# Swaps in a nanobody against a bacterial nucleotidyltransferase

The target is a bacterial nucleotidyltransferase: MKKTKNGKEIIKILRQNYKVISNTYGVVSIAVFGSYAKNKQKKRSDIDIFVELKEKYKTFDNFMELKFFLEKIVGRKIDLLIKESIREELKSRIFKEAVYV

The starting nanobody, numbered sequentially along its chain: DVQLVESGGGLVQPGGSLRLSCAASGFTLSTYSVGWFRQAPGKEREFIGAIIKRDGKTYYAVSEKGRFTISRDNSKNTLYLQMNSLRPEDTAVYYCAAGRSRYGFGTSRYEVDYWGQGTLVTVSS

A model of the two together, with the target as the first chain:
Amino acid sequence: MKKTKNGKEIIKILRQNYKVISNTYGVVSIAVFGSYAKNKQKKRSDIDIFVELKEKYKTFDNFMELKFFLEKIVGRKIDLLIKESIREELKSRIFKEAVYV
Amino acid sequence: DVQLVESGGGLVQPGGSLRLSCAASGFTLSTYSVGWFRQAPGKEREFIGAIIKRDGKTYYAVSEKGRFTISRDNSKNTLYLQMNSLRPEDTAVYYCAAGRSRYGFGTSRYEVDYWGQGTLVTVSS
């Protein structure tokens, strides 16, 4: 039953849950990148997501709770990244392919 | 030249203890989030725990709670992993890692700036 969803389906799920994502976890912005954003995902592909958080929500515990919540609603492992922590040499590529929710 | 070098791996009997070391050169450990991961044969790399830069606190994966202790000696620029009550399922290559993330370290491979080469721990009778 764990069929691979495409990036558009992932975006739809995130949008449906945006109030919880924003209000409970302090997310300012959320985007899908990587194979799911390029519609090149394989059955075993993790979903690459980056977020920006409000300063008050920048804690390890909140970040981990957000990761678990996102995995629950999309039904697949998520590689969750903090936008401001993305290595400089990767920013151009990641931001170019990113699809914001 | 930046390096993380793990040492202290080896063969240990179930119930035993082992202390791993991770010596850093070319950068100061205390300016990063630093932690330990492991990879068992046929499994994905797994977060064990880390000292998080933003708050200076040590966090552990739930599954390893109580058996493993992470510490750091800044005068030696070295990170440690004390492992107690070892079980056969702890058999893995253990990696230290350093990352720029102030609070989300351990959740993404994109946030690790430096990996060590790993040290093998085998738990077997």

Every structure and binding outcome here comes from prediction, with nothing measured.

## CDR3 around target L81 and R87

Introducing Y103→E, V112→I and D113→E into the binder lowers its predicted affinity, so the starting design remains the incumbent. These CDR3 positions lie at the rim: Y103 grazes target I82 and E84, while V112 and D113 brush target R87. The mutant cannot be placed reliably on the target, and such light contacts do little to explain the loss.

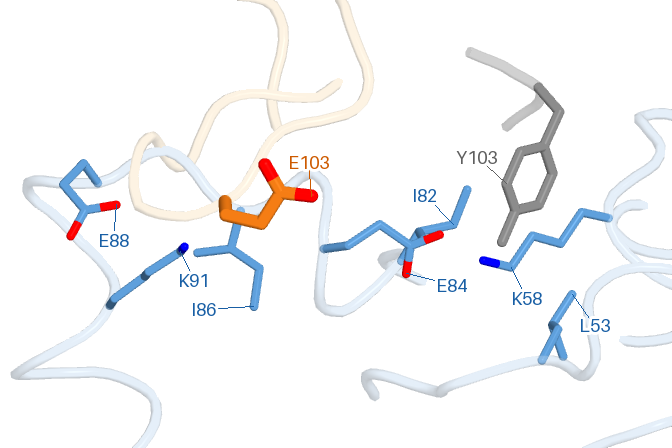
Y103→E overlaid on the incumbent's pose near target K58, I82 and E84, with the old side chain gray, the new one orange and target residues blue. Throughout, dashed lines are the polar contacts of just the one model drawn; the discussion ignores those that don't recur across predictions.

In the event of S101→A, Y110→F and E111→V, predicted affinity drops sharply. In the incumbent's CDR3, Y110 rests against target F33, D48, D79 and L81, E111 also meets target L81, and S101 skims target S85. The mutant's pose is uncertain. Phenylalanine keeps the ring but lacks a hydroxyl to offer the aspartates, which may be part of the cost.

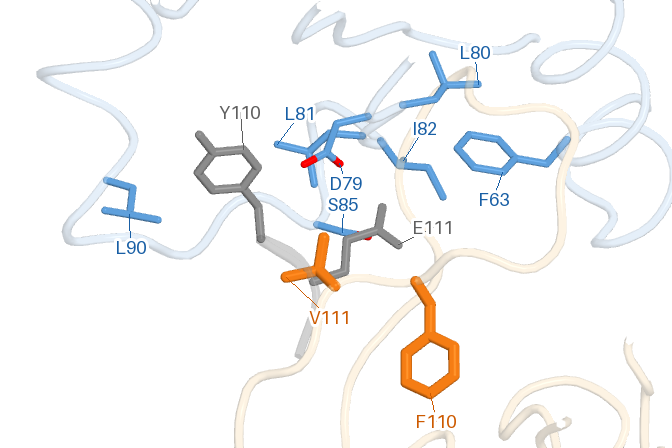
Y110→F and E111→V overlaid on the incumbent's pose near target D79, L81 and S85.

Should Y59→V, G104→M and Y110→L be made, recognition of the target is expected to deteriorate greatly. Binder Y59, in CDR2, lies against target F60, and binder G104 just reaches target I82. No dependable pose emerges. Removing aromatic rings from separate patches while adding bulk at a glycine plausibly spoils the fit.

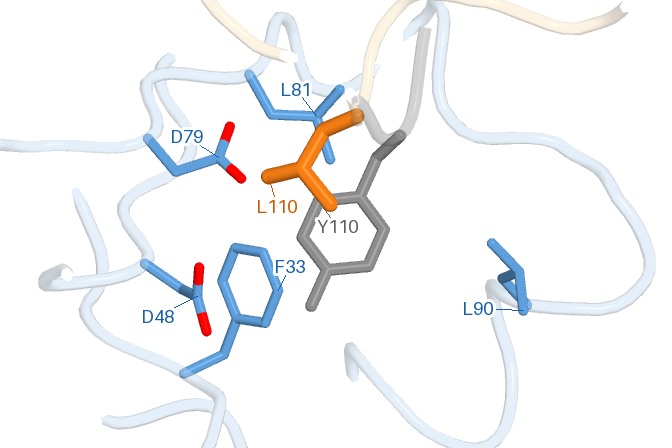
Y110→L overlaid on the incumbent's pose among target F33, D48, D79 and L81.

Introducing only Y103→E and V112→I lowers predicted affinity, so the first mutant's loss does not require D113→E. The new contacts are unresolved. A glutamate near target E84 could be repelled in this setting, but its effect is not separated from that of the larger isoleucine.

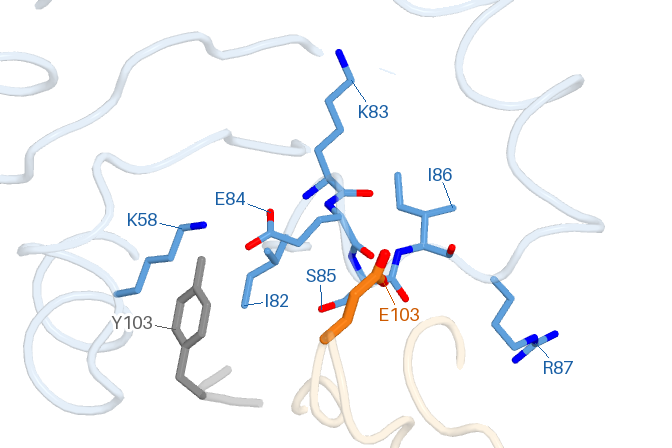
Y103→E overlaid on the incumbent's pose near target K58, E84 and S85.

## The CDR loops facing target E55, F60 and L81

With R54→H and S108→K, affinity is predicted to decrease steeply. In CDR2, R54 forms a salt bridge with target E55 and a hydrogen bond to the backbone of target K58. Binder S108 hydrogen-bonds to target D79 and sits against L81. The mutant has no trustworthy pose. Histidine is shorter than arginine and mostly neutral, while lysine may be too long for the serine's place despite the acid nearby.

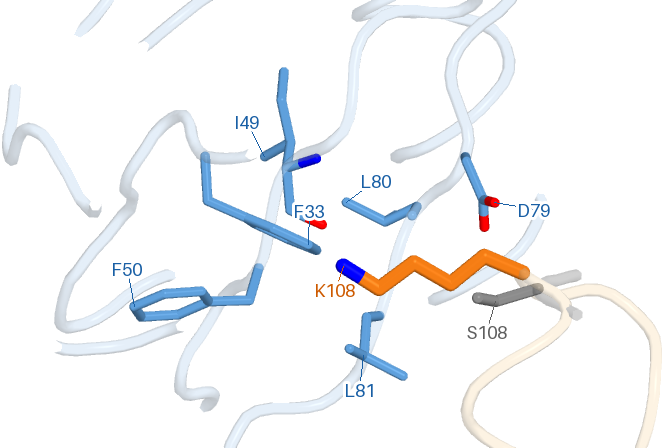
S108→K overlaid on the incumbent's pose beside target D79, L80 and L81.

Should S101→D, S108→Y and E111→I be made, modelled recognition deteriorates. Binder S108 and E111 both face the target strand carrying L81, where tyrosine and a branched isoleucine might crowd the surface. Without a reliable pose, neither can be blamed over the charge added near target S85.

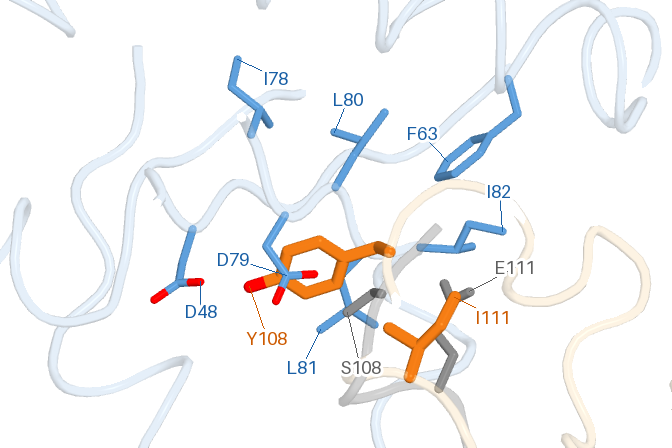
S108→Y and E111→I overlaid on the incumbent's pose near target D79, L81 and I82.

Introducing S33→N and E111→T lowers computed affinity. Binder S33, in CDR1, has no lasting contact with the target, whereas E111 leans on target L81. The mutant's placement is unclear. Threonine may be too short to keep that contact, or asparagine may disturb the binder's own loops.

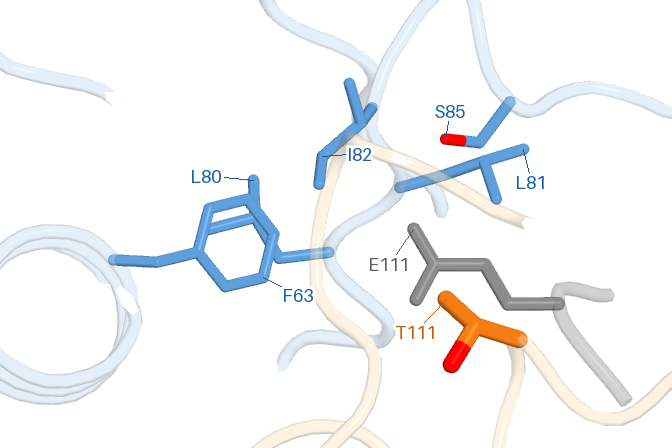
E111→T overlaid on the incumbent's pose near target L81, I82 and S85.

In the event of I52→M and E111→R, affinity is expected to decrease. Binder I52, in CDR2, makes a hydrophobic contact with target F60. Methionine keeps that character in a more flexible shape, while arginine reverses the charge beside target L81. Either could matter, and the model settles on no firm pose.

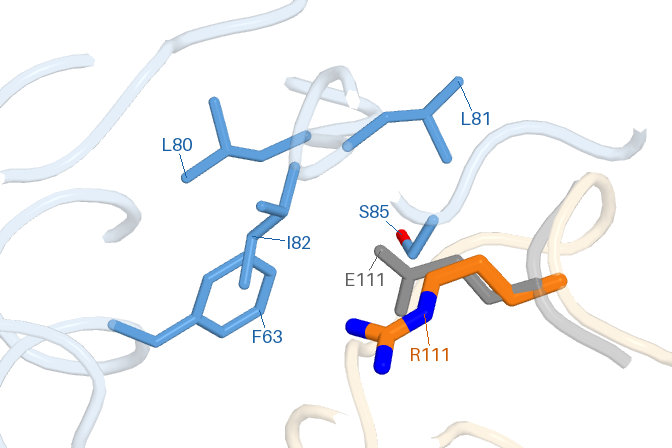
E111→R with target F63, L81, I82 and S85.

## CDR3 from target D79 to R87

Should R109→Y and Y110→F be made, predicted recognition worsens. Binder R109 forms a salt bridge with target D79, which tyrosine cannot reproduce, and position 110 loses its hydroxyl beside the same acid. A poorer match to this acidic patch is a reasonable inference, though the mutant's contacts are unknown.

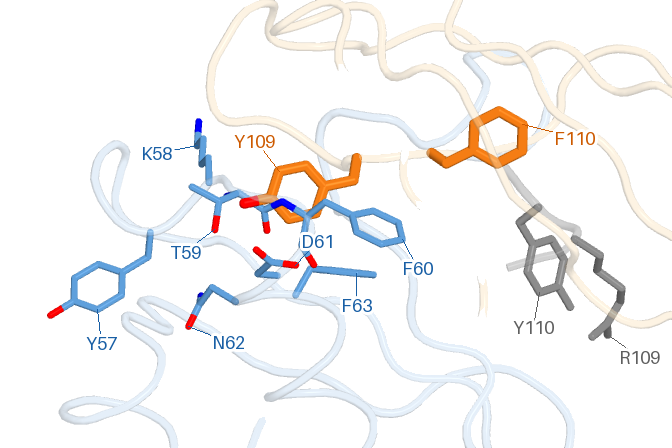
R109→Y and Y110→F overlaid on the incumbent's pose, with target K58, T59, F60 and F63.

Introducing E111→M and D113→Y lowers predicted affinity. The original acids meet target L81 and graze target R87, respectively, and the mutant finds no convincing pose. Methionine might seem a natural partner for leucine, yet no mutant so far with a hydrophobic residue at binder position 111 has come out ahead.

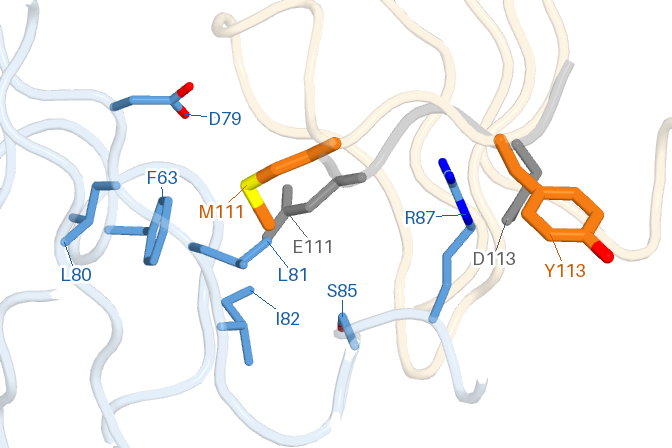
E111→M and D113→Y overlaid on the incumbent's pose near target L81, S85 and R87.

With S33→D, Y103→S and E111→V, computed affinity decreases. The binder gives up a ring at the edge of target I82 and E84, shortens a side chain facing target L81, and gains a charge in CDR1. Lost contact surface may contribute, but the pose is too uncertain to tell.

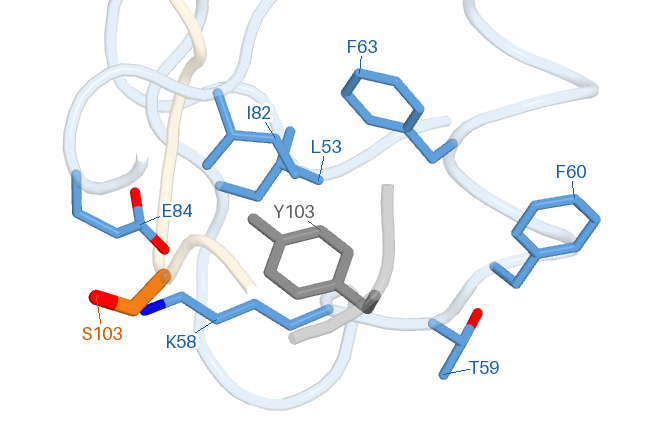
Y103→S overlaid on the incumbent's pose near target K58, I82 and E84.

Should R109→K and D113→E be made, recognition is predicted to improve, and this mutant becomes the incumbent. Both swaps conserve charge. K109 only grazes target D79, where arginine made a salt bridge, and E113 stays at the fringe of target R87. Elsewhere, binder Y103 now presses against target S85, and binder Y110 against target I94. The gain may therefore come from how the loop settles, since the swapped residues' own contacts do not explain it.

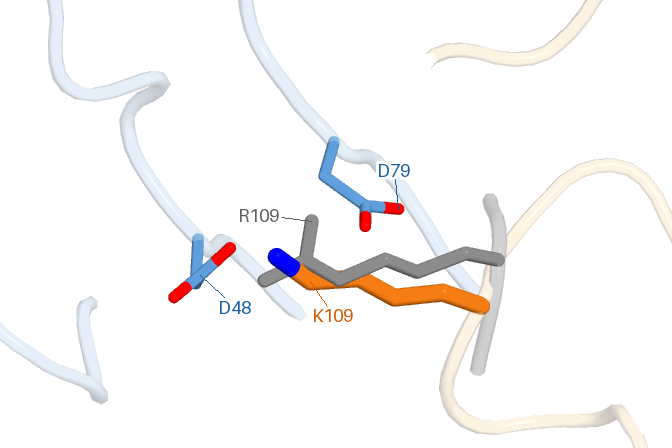
R109→K beside target D48 and D79.

Introducing K53→R, R102→D and V112→I into the new incumbent lowers its predicted affinity. Binder K53 and R102 make no persistent target contact, and V112 hydrogen-bonds to target R87 through its backbone, which isoleucine could also do. The mutant has no reliable pose, and the contacts leave the loss unexplained.

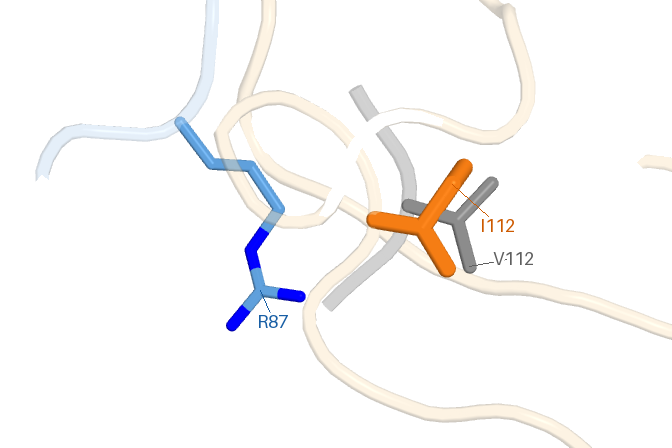
V112→I overlaid on the incumbent's pose beside target R87.

In the event of S108→L, Y110→D and E113→W, predicted affinity falls heavily. The incumbent's Y110 lies against target F33, D48, D79, L81 and I94, hydrogen-bonds to D48, and pairs backbone to backbone with R87. Aspartate would remove the ring and set a negative charge among acids, while leucine cannot keep the hydrogen bond from binder S108 to target D79. Both are likely costs, though no firm pose supports them.

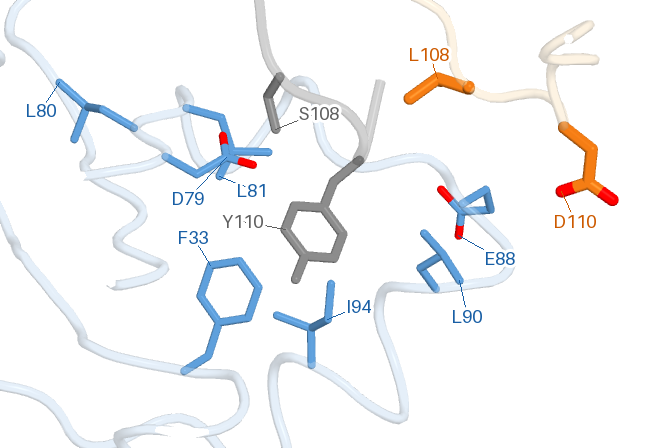
Y110→D and S108→L overlaid on the incumbent's pose near target F33, D79, L81 and I94.

## CDR3 across target K58, L81 and S85

Should Y103→E, G106→L and V112→I be made, modelled recognition improves greatly, and all three swaps pass into the incumbent. E103 keeps the tyrosine's contacts with target E84 and S85 and adds a salt bridge to target K58. I112 retains the backbone hydrogen bond to target R87, and L106 has no consistent target contact. Binder framework residue F47 now meets target F60, and binder S101 settles against target S85.

Y103→E and V112→I lose ground in the earlier mutants, so their value appears to depend on context. This design differs from the very first mutant only by G106→L and R109→K. Replacing a flexible glycine may shape the loop so that E103 reaches target K58, but no mutant isolates that effect.

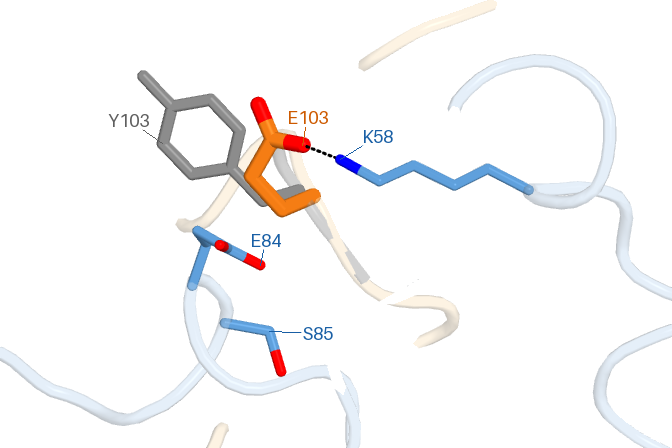
Y103→E with target K58, E84 and S85.

Introducing S101→D and F105→I sharply lowers predicted affinity. Binder F105 covers target T59, F60, F63 and I82, and isoleucine no longer reaches T59. D101 still meets target S85, but binder E103 loses its contact there, while binder E111 gains one with target L81. The aromatic patch may prefer a broad ring, and an extra acid near target E84 may also hurt.

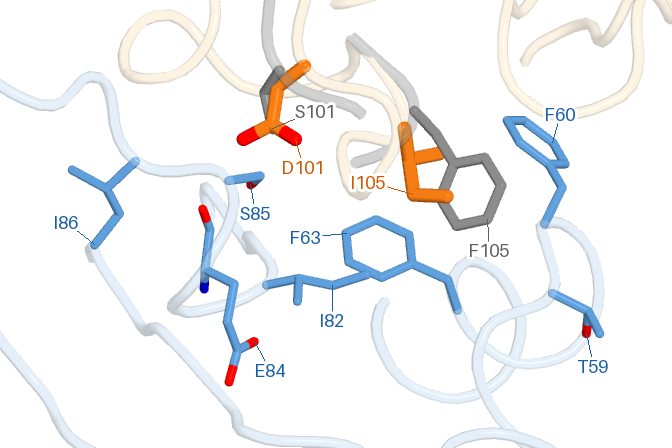
F105→I and S101→D with target T59, F60, F63, I82 and S85.

With G104→S, S108→R and Y110→K, affinity is expected to decrease greatly. Binder G104 only skims target I82 and S85, but S108 and Y110 hydrogen-bond to target D79 and D48, respectively. The mutant cannot be positioned with confidence. Long cations seem a poor substitute for a small hydroxyl and an aromatic ring, even opposite aspartates.

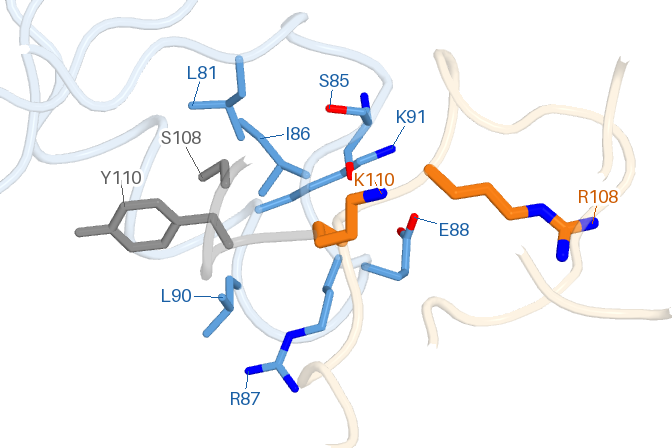
Y110→K and S108→R overlaid on the incumbent's pose near target L81, S85, R87 and L90.

Should E103→S and E111→V be made, predicted recognition deteriorates severely. In the incumbent, E103 pairs with target K58, and E111 hydrogen-bonds to target S85. Neither replacement holds a stable contact, and the binder shifts on the target. Its framework E44 moves away from the like charge of target D46, but any relief seems too small to offset the lost polar contacts.

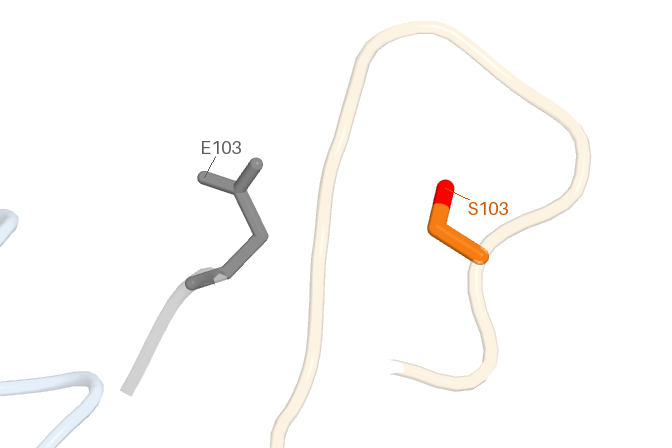
E103→S with the incumbent overlaid on the mutant's pose and no target residue close enough to draw.

## The whole interface

The best design overall carries Y103→E, G106→L, R109→K, V112→I and D113→E. It is predicted to bind far better than the start, with a confidently modelled interface.

Its sequence: DVQLVESGGGLVQPGGSLRLSCAASGFTLSTYSVGWFRQAPGKEREFIGAIIKRDGKTYYAVSEKGRFTISRDNSKNTLYLQMNSLRPEDTAVYYCAAGRSREGFLTSKYEIEYWGQGTLVTVSS

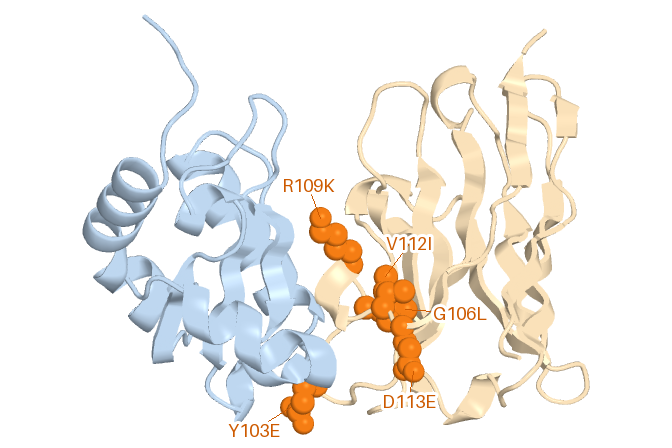
The final complex, with the target pale blue, the binder pale orange and side chains that differ from the start as orange spheres.

The predictions favor an interface carried by CDR3, although every mutant combines swaps, so preferences at single positions remain inferences. Binder position 110 suits tyrosine, with a ring for target F33, L81 and I94 and a hydroxyl for target D48. Position 108 suits a small hydrogen-bonding serine facing target D79. Every mutant that replaces either fares worse.

The hydrophobic patch around target F60 and F63 appears to want aromatic partners, supplied by binder F105, Y59 and F47. Around it, the models favor specific polar pairs: binder R54 with target E55, binder E111 with target S85, and binder E103 with target K58, the last in a loop that also carries L106 and K109. Binder position 112 holds target R87 through its backbone.

The predictions argue against shrinking the aromatic residues, enlarging binder position 108, replacing the glutamate at 111, or trading well-fitted side chains for positive charges simply because the target is acidic nearby. They also favor judging a swap together with its loop, since swaps that lose in one background can belong to a large predicted gain in another.